Shaping a nanobody against a SnoaL-like domain

A phenylalanine on one of the target's helices offers a broad, nonpolar ring for a binder to rest against. It belongs to a SnoaL-like domain-containing protein, at a site that also takes in hydrophobic strand residues and several proline-bearing loops. The binder is a nanobody, whose three variable loops are called CDR1, CDR2 and CDR3.

Target sequence: MPDTETSTAAEPDYDRLLRANLDRVFNERDAGKRAAALDELFVDEPVMYEPNDVVRGRAAIADVAGKLLEQFGPTFRFSPAGVAVGHHGLGTLRWEAGPDGGPVAVTGTDVAEMVGGRIARLWVLLNPPST

Starting nanobody: EVQLVESGGGLVQPGGSLTLSCAASGFTVSNAFMAWYRQAPGKKRELVAGISTEDGNQYMDSVKGRFTISRDNAKNSVYLQMNSLRAEDTAVYYCAALDNSTLSLKWYWGQGTLVTVSS

Modelled complex:
């Protein structure tokens, strides 16, 4: 349900914001650039929900993204799988991830609540294998 | 508890062959993206070969045609056949898994096995 105060604001560009999150936060290996992107794209105190963790704050989200990229190696990246759709402050974007030019290692969906044109809450939903 | 145990490393002459094995426990390899990585002294860890849950394969350019990744679901194991070995293939080789059966973005790593190609 929309928040009565926030539902009168112009709809954000869900595709631009959610693609920018993938490319400028979760694919960005330079910690300074990643932090700057979080300051631009996320609210002051965002929350990211992962399957087994709740990550609170821009700095913690930046740290998670950096650790994932270190763990996955220098060519690993997330890519949009189609365009993002959304309305009433809720947007979704399907994505694939794996080594660049290689097989898809994992697929998932980012679901985000937008407040004031910035990401306030982000759910990272993984698709099960072989479904 | 998830474990990946590599074996089959050793000393080999240039042009020789080795087969690396990775025995998995605590998860089912058919439900995971499985990969071999390597790390030479003073270098970053790099992906050598990967195999998806749907048996799609990837190889780094320098090993294409020489290395083959495979999966044996009955033995819950992954293999790397390495042929025509070169001095630059000398590294510690790691088995790795992205096990998505728990819907997590966590990688698991083995302890590594050393491959030395003598020159």
């Amino acid at each position: 349900m929309p928040d009565t105060e926030t539902s009168t604001a112009a709809e954000p560009d869900y595709d631009r914001l959610l693609r920018a999150n993938l490319d400028r936060v979760f694919n960005e290996r330079d910690a300074g650039k990643r932090a700057a992107a979080l300051d631009e794209l996320f609210v002051d105190e965002p929350v990211m929900y992962e399957p087994n963790d709740v990550v609170r704050g821009r700095a913690a989200i930046a740290d998670v993204a950096g650790k994932l990229l270190e763990q996955f190696g220098p060519t690993f990246r997330f890519s949009p799988a189609g365009v993002a759709v959304g309305h009433h402050g809720l947007g979704t974007l399907r994505w694939e991830a794996g080594p660049d030019g290689g097989p898809v290692a994992v697929t998932g969906t980012d679901v985000a609540e937008m407040v004031g044109g910035r990401i306030a809450r982000l759910w990272v939903l993984l698709n099960p294998p072989s479904t | 508890e998830v474990q990946l145990v590599e074996s089959g490393g050793g000393l080999v002459q240039p042009g020789g062959s080795l087969t690396l094995s990775c025995a998995a426990s605590g998860f089912t390899v058919s439900n995971a993206f499985m990969a071999w990585y390597r790390q030479a002294p003073g270098k970053k860890r790099e992906l050598v070969a990967g195999i998806s849950t749907e048996d799609g394969n990837q190889y780094m350019d320098s090993v294409k045609g020489r290395f083959t990744i495979s999966r044996d679901n009955a033995k819950n194991s992954v293999y790397l056949q390495m042929n025509s070995l070169r001095a630059e293939d000398t590294a510690v080789y790691y088995c790795a898994a992205l096990d998505n059966s728990t819907l997590s973005l966590k990688w698991y790593w083995g302890q590594g096995t050393l491959v030395t190609v003598s020159s």

Residues are numbered sequentially along each chain, not by an antibody scheme. Every structure and every shift in binding described here is a computer prediction, with no measurement behind it.

At the start, the nanobody's Trp107 lies against target Gln71 and Phe72, and its framework Tyr37 hydrogen-bonds to the backbone of that phenylalanine. Leu98, Asn100, Leu103 and Leu105 in CDR3 cover a surface that includes target Leu68, Val106, Leu126 and Pro129. The nanobody's Phe33, Leu47 and Gln58 gather around the target stretch from Pro99 to Pro103. Each round makes one change to the best design so far and is judged against it.

Round 1: what does Trp107Leu do? The tryptophan, in CDR3, rests on Gln71 and Phe72 of the target helix.

Result: The change is expected to enhance affinity and is carried forward. Leucine touches the same pair, so it may simply fit the helix more comfortably than the bulky double ring. Elsewhere, the nanobody's Asn100 moves its hydrogen bond from the backbone of target Asn127 to that of Ala105, and its Leu98 loses touch with that alanine.

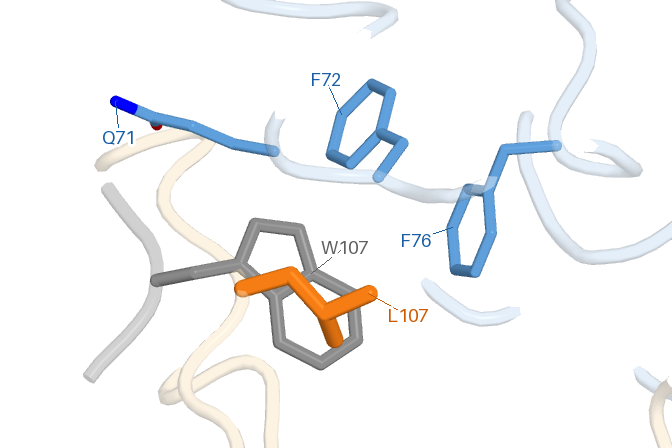
Trp107Leu, with the old side chain in gray, the new one in orange, and target Gln71, Phe72 and Phe76 in blue. Here and below, any dashes link polar atoms that lie close in one sampled model; a bond that most other predictions lack is treated as absent in the text.

Round 2: how does Ser101Met fare? This CDR3 serine only grazes target Pro129.

Result: Predicted affinity is about the same, so serine stays. Methionine makes fuller contact with the proline, and the nanobody's Leu98 regains target Ala105, but the added contact brings no clear benefit.

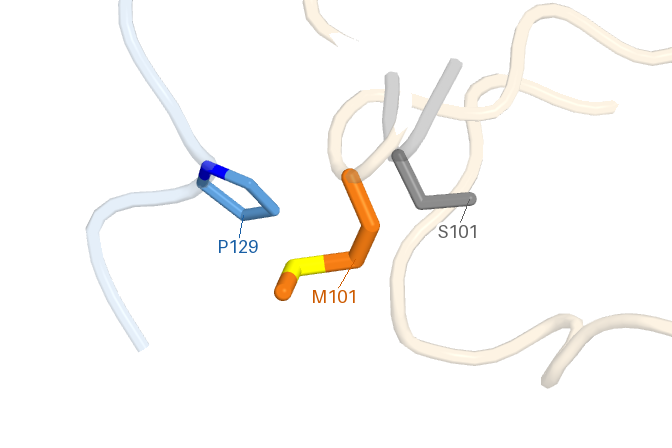
Ser101Met beside target Pro129.

Round 3: what about Gln58Tyr in CDR2? In the best design so far, the glutamine lies against target Gly102 and Pro103.

Result: Tyrosine is expected to enhance affinity greatly, and it is kept. It reaches target Pro99 as well as both earlier partners. Aromatic rings stack well on prolines and on the exposed backbone of glycine, which may explain the gain. The nanobody's Ser52, Leu98 and Ser101 also settle against target Pro103, Ala105 and Pro129, respectively.

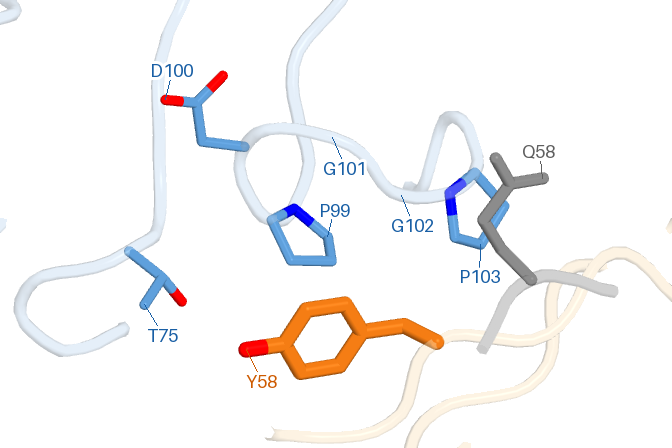
Gln58Tyr with target Pro99, Gly102 and Pro103.

Round 4: does Ser101Ala matter? The serine now sits against target Pro129.

Result: Affinity is expected to hold steady, and the change is set aside. Alanine keeps the proline contact, suggesting that the serine's hydroxyl contributes little.

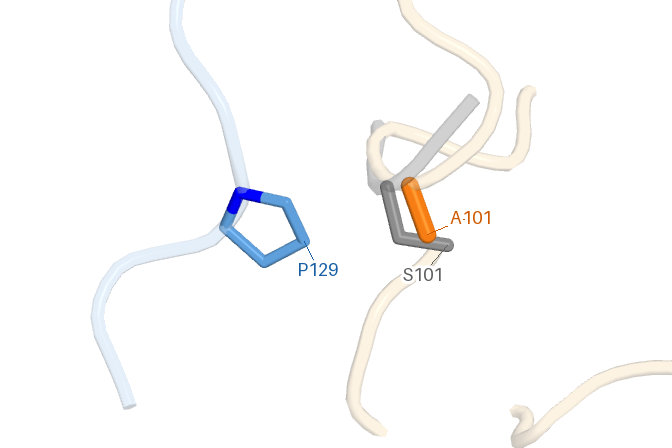
Ser101Ala next to target Pro129.

Round 5: what follows from Tyr58Leu? The tyrosine spans target Pro99, Gly102 and Pro103.

Result: This is expected to reduce affinity sharply, so tyrosine remains. Leucine touches the same residues, but a branched side chain probably cannot lie along them as a flat ring does. Being hydrophobic does not seem to be enough here.

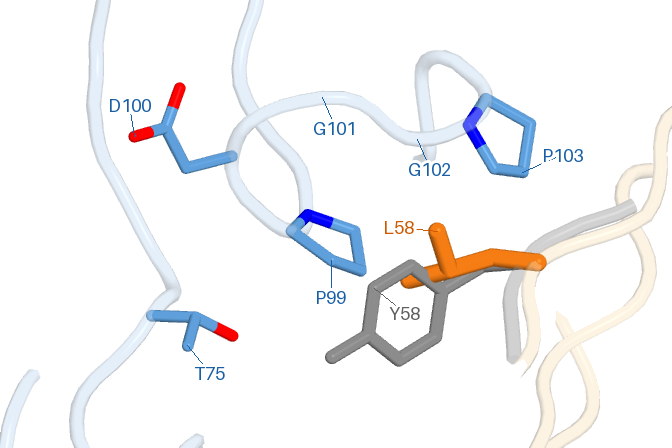
Tyr58Leu and the target stretch from Pro99 to Pro103.

Round 6: what is the effect of Leu105Tyr? This CDR3 leucine nestles among target Leu68, Phe78, Val106 and Leu126, while its backbone hydrogen-bonds to target Gln71.

Result: The swap is expected to reduce affinity and is dropped. Tyrosine keeps target Leu68 and Leu126 and reaches Glu50 and Val124, but gives up Phe78, Val106 and the hydrogen bond. The nanobody's Leu103 also loses target Leu126, and its Leu107 loses a backbone bond to Gln71. The rigid, polar-tipped ring seems a poor match for this hydrophobic pocket.

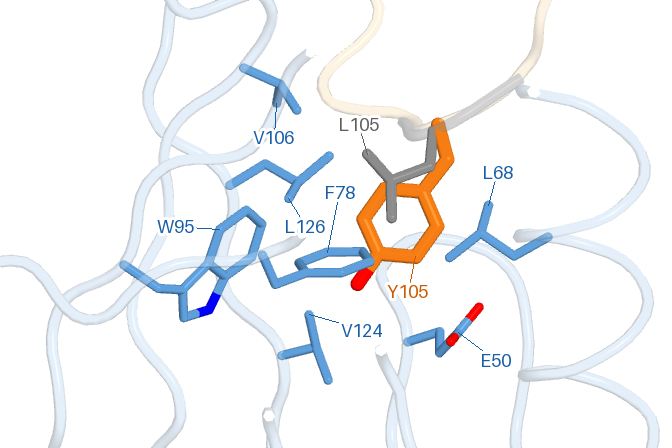
Leu105Tyr among target Glu50, Leu68, Phe78, Val106, Val124 and Leu126.

Round 7: how about Phe33Tyr in CDR1? The phenylalanine contacts target Pro99 and Ala105.

Result: No real shift in affinity is predicted, and phenylalanine stays. Tyrosine has the same partners, so the shared ring probably does the work and the hydroxyl is merely tolerated.

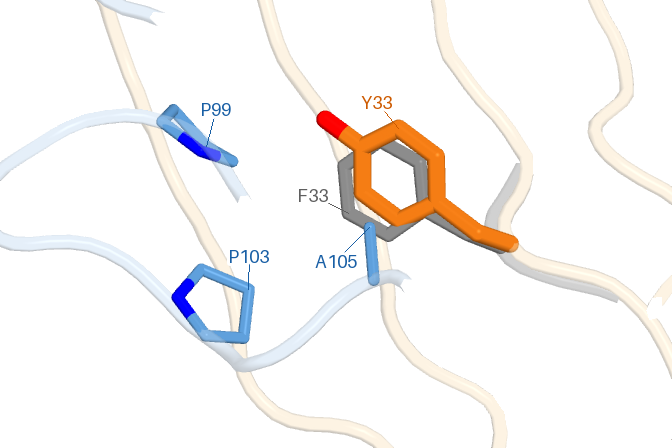
Phe33Tyr with target Pro99, Pro103 and Ala105.

Round 8: what happens with Tyr58Asn? The ring being replaced covers target Pro99, Gly102 and Pro103.

Result: Asparagine is expected to reduce affinity by a wide margin and is not kept. It touches target Pro99 and hydrogen-bonds to the backbone of Gly102, but loses Pro103. A hydrogen bond that water could also supply is probably a poor trade for the ring's broad contact.

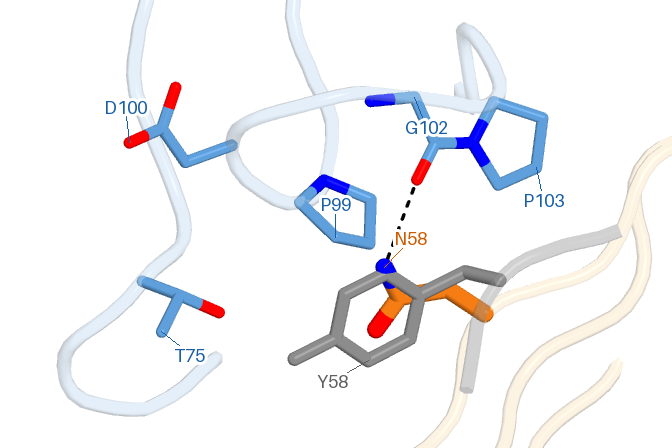
Tyr58Asn near target Pro99, Gly102 and Pro103.

Round 9: where does Leu107Val lead? The leucine leans on target Gln71 and Phe72, with a hydrogen bond from its backbone to the glutamine.

Result: Leucine stays, because valine is expected to reduce affinity. The local contacts survive, but the neighbours shift. The nanobody's Leu98 trades target Ala105 for Phe76, and its Asn100 and Leu105 lose their hydrogen bonds to target Ala105 and Gln71. With tryptophan also ranking below leucine, this position may prefer an intermediate size.

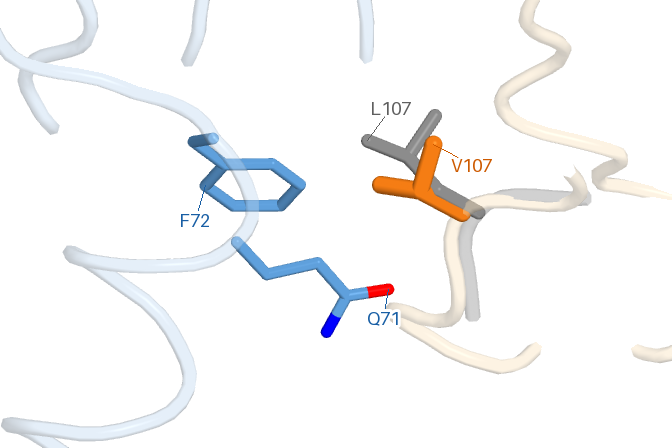
Leu107Val against target Gln71 and Phe72.

Round 10: what does Leu105Lys bring? The leucine occupies the pocket formed by target Leu68, Phe78, Val106 and Leu126.

Result: The change is expected to reduce affinity severely and is discarded. Lysine forms a salt bridge with target Glu50 and retains Leu68, Leu126 and the backbone bond to Gln71, yet loses Phe78 and Val106. The ion pair probably cannot repay the lost contact and the cost of putting a charge in oily surroundings.

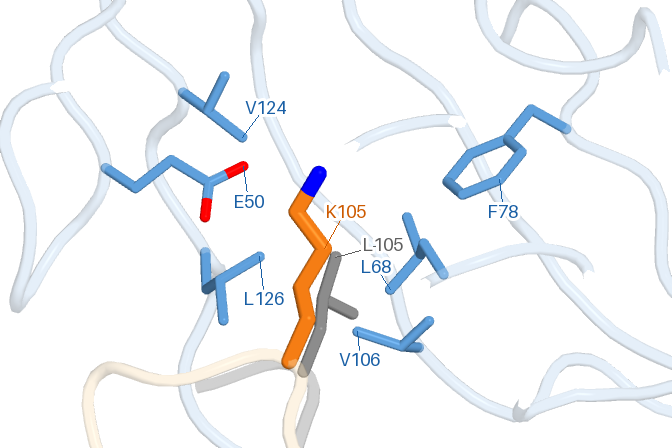
Leu105Lys with target Glu50, Leu68, Phe78, Val106 and Leu126.

Round 11: does Asn57Arg make a difference? This CDR2 asparagine just brushes target Pro103.

Result: Expected affinity is essentially unchanged, so asparagine remains. Arginine makes equally faint contact, as might be expected at the rim of an interface.

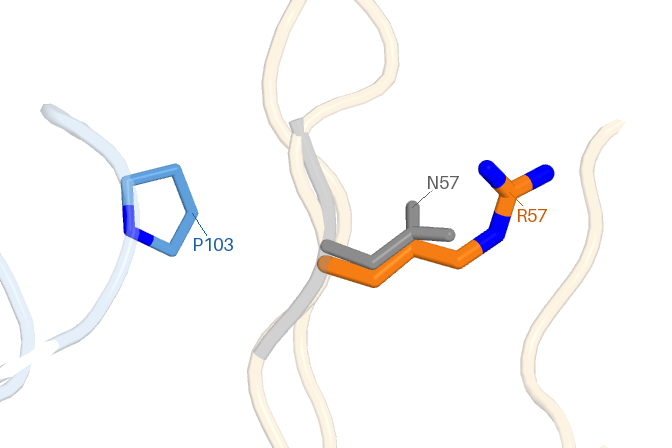
Asn57Arg near target Pro103.

Round 12: how does Leu105Arg compare? The leucine's side chain meets target Leu68, Phe78, Val106 and Leu126, and its backbone bonds to Gln71.

Result: Arginine is expected to reduce affinity, and leucine is retained. The new side chain makes a salt bridge with target Glu50 and touches Leu68, Val124 and Leu126, while the backbone bond disappears. Like tyrosine and lysine, it abandons target Phe78 and Val106, which points to that side of the pocket as the important one.

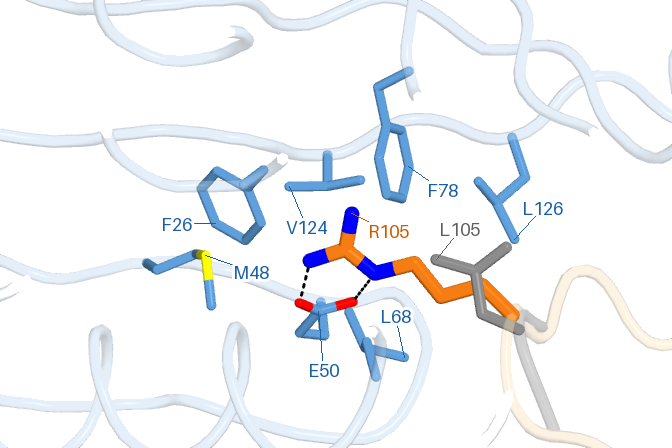
Leu105Arg among target Glu50, Leu68, Phe78, Val124 and Leu126.

Round 13: what comes of Ser52Asp? This small CDR2 residue sits against target Pro103.

Result: Aspartate is expected to reduce affinity greatly and is left behind. It still touches the proline, so the contacts do not explain the drop. One possibility is that its charge is partly shut off from water with no partner to compensate.

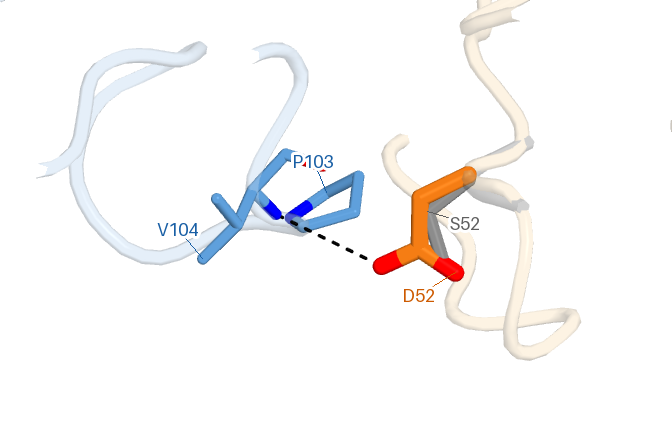
Ser52Asp beside target Pro103 and Val104.

Round 14: what about Tyr58Thr? The tyrosine lies across target Pro99, Gly102 and Pro103.

Result: The change is expected to reduce affinity, so tyrosine stays. Threonine meets both prolines but misses the glycine. Glutamine, leucine, asparagine and threonine differ in size and polarity, yet all trail tyrosine, which suggests that the ring is what they lack.

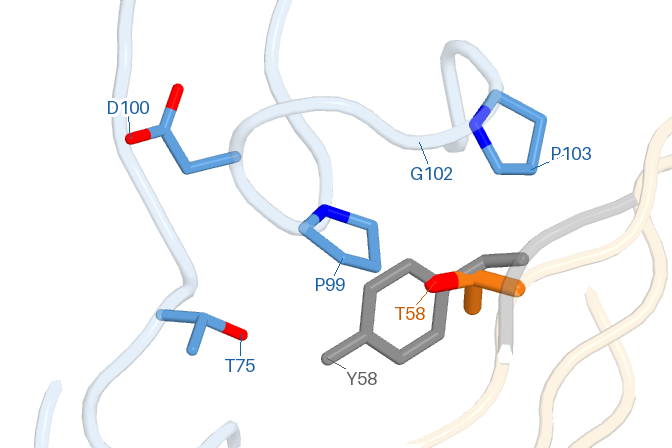
Tyr58Thr with target Pro99, Gly102 and Pro103.

Round 15: how does Leu98His turn out? This CDR3 leucine touches target Phe72, Ala105 and Val106.

Result: Histidine is expected to reduce affinity and is not adopted. Of those partners it keeps only Val106. The nanobody's Phe33 also loses target Pro99, its Tyr58 loses Gly102, and its Asn100 loses the bond to Ala105. A polar ring on this nonpolar patch may disturb how the whole binder sits.

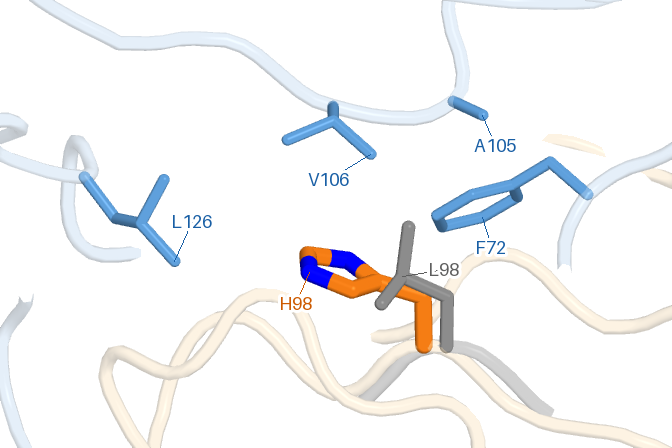
Leu98His with target Phe72, Ala105, Val106 and Leu126.

Round 16: what does Ser101Val do? The serine's partner is target Pro129.

Result: Predicted affinity hardly moves, and serine is kept. Valine has no lasting contact with the target. The nanobody's Thr102 gains a hydrogen bond to target Asn52, while its Asn31 loses target Pro129 and its Leu98 and Asn100 let go of target Ala105. These shifts may offset one another, and position 101 itself appears to matter little.

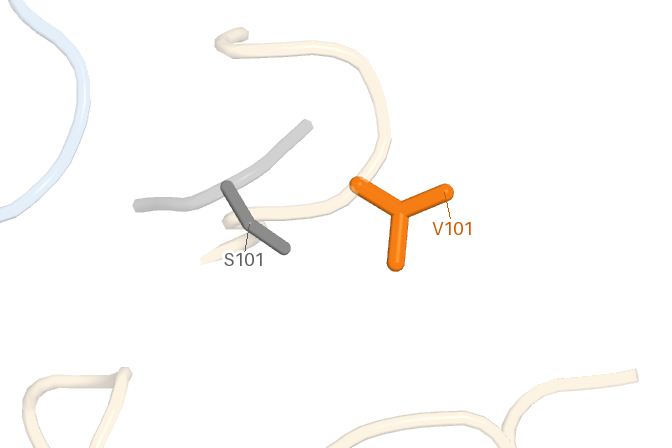
Ser101Val, with the old binder laid onto the new pose and no target residue close enough to draw.

Round 17: what happens with Asn100Leu? This CDR3 asparagine hydrogen-bonds to the backbone of target Ala105 and touches Pro129.

Result: Leucine is expected to enhance affinity and joins the best design so far. It gives up the hydrogen bond, keeps target Pro129 and adds Val106, while the nanobody's Leu98 slips off target Ala105. Between a valine and a proline, burying nonpolar surface is probably worth more than a bond that comes and goes among variants.

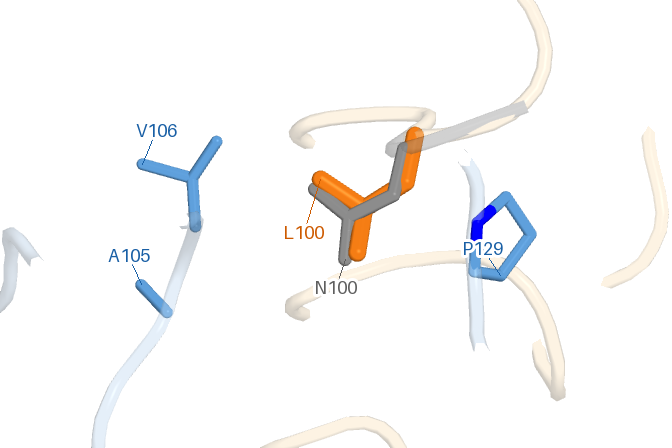
Asn100Leu with target Ala105, Val106 and Pro129.

Round 18: how does Leu105Met fare? The leucine is surrounded by target Leu68, Phe78, Val106 and Leu126.

Result: Affinity is expected to stay level, so leucine remains. Methionine keeps all those partners and adds target Phe72 and Phe76, and the nanobody's Tyr58 picks up target Pro103 again. A flexible, nonpolar chain seems to satisfy the pocket, though the wider reach offers no evident advantage.

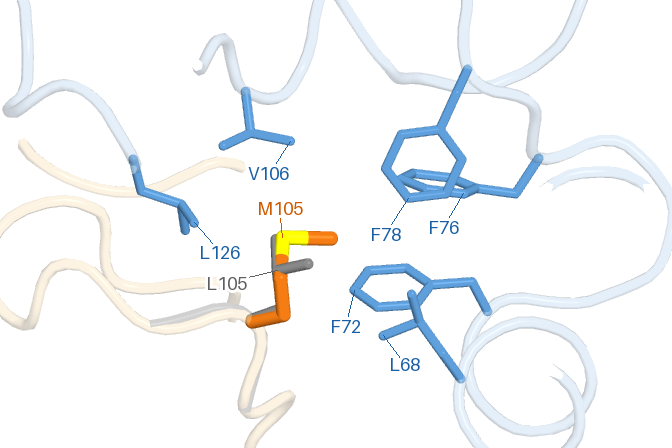
Leu105Met among target Leu68, Phe72, Phe76, Phe78, Val106 and Leu126.

The best design overall is Gln58Tyr + Asn100Leu + Trp107Leu, a combination expected to enhance affinity greatly over the start.

Final nanobody: EVQLVESGGGLVQPGGSLTLSCAASGFTVSNAFMAWYRQAPGKKRELVAGISTEDGNYYMDSVKGRFTISRDNAKNSVYLQMNSLRAEDTAVYYCAALDLSTLSLKLYWGQGTLVTVSS

Its interface is predicted with confidence. Around the central contacts, the nanobody's Asn31 touches target Pro129, its Glu54 hydrogen-bonds to target Ser130, and its framework Trp109 meets target Gln71.

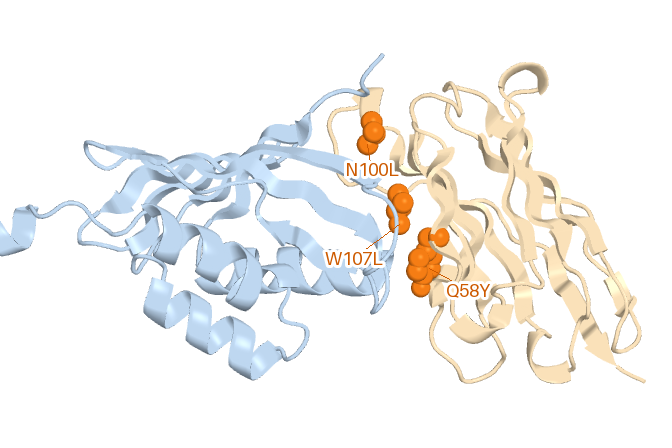
The whole final complex, with the target in pale blue, the binder in pale orange and the side chains that differ from the start as orange spheres.

For this target, the predictions favor a CDR3 rich in medium-sized, nonpolar side chains. That means leucine at 98 against target Phe72 and Val106, at 100 between target Val106 and Pro129, and at 107 on the target helix, with leucine or methionine at 105 reaching target Phe78 and Val106. They also favor aromatic rings around target Pro99: tyrosine at 58, and either phenylalanine or tyrosine at 33. Binder positions 57 and 101 are indifferent to the changes tried.

The predictions argue against the smaller, non-aromatic residues tried at 58, aspartate at 52, histidine at 98, and valine or tryptophan at 107. At 105 they disfavor tyrosine, lysine and arginine, even though the last two form a salt bridge with target Glu50. Across these variants, a well-fitted ring or nonpolar side chain does more for predicted affinity than an added polar bond.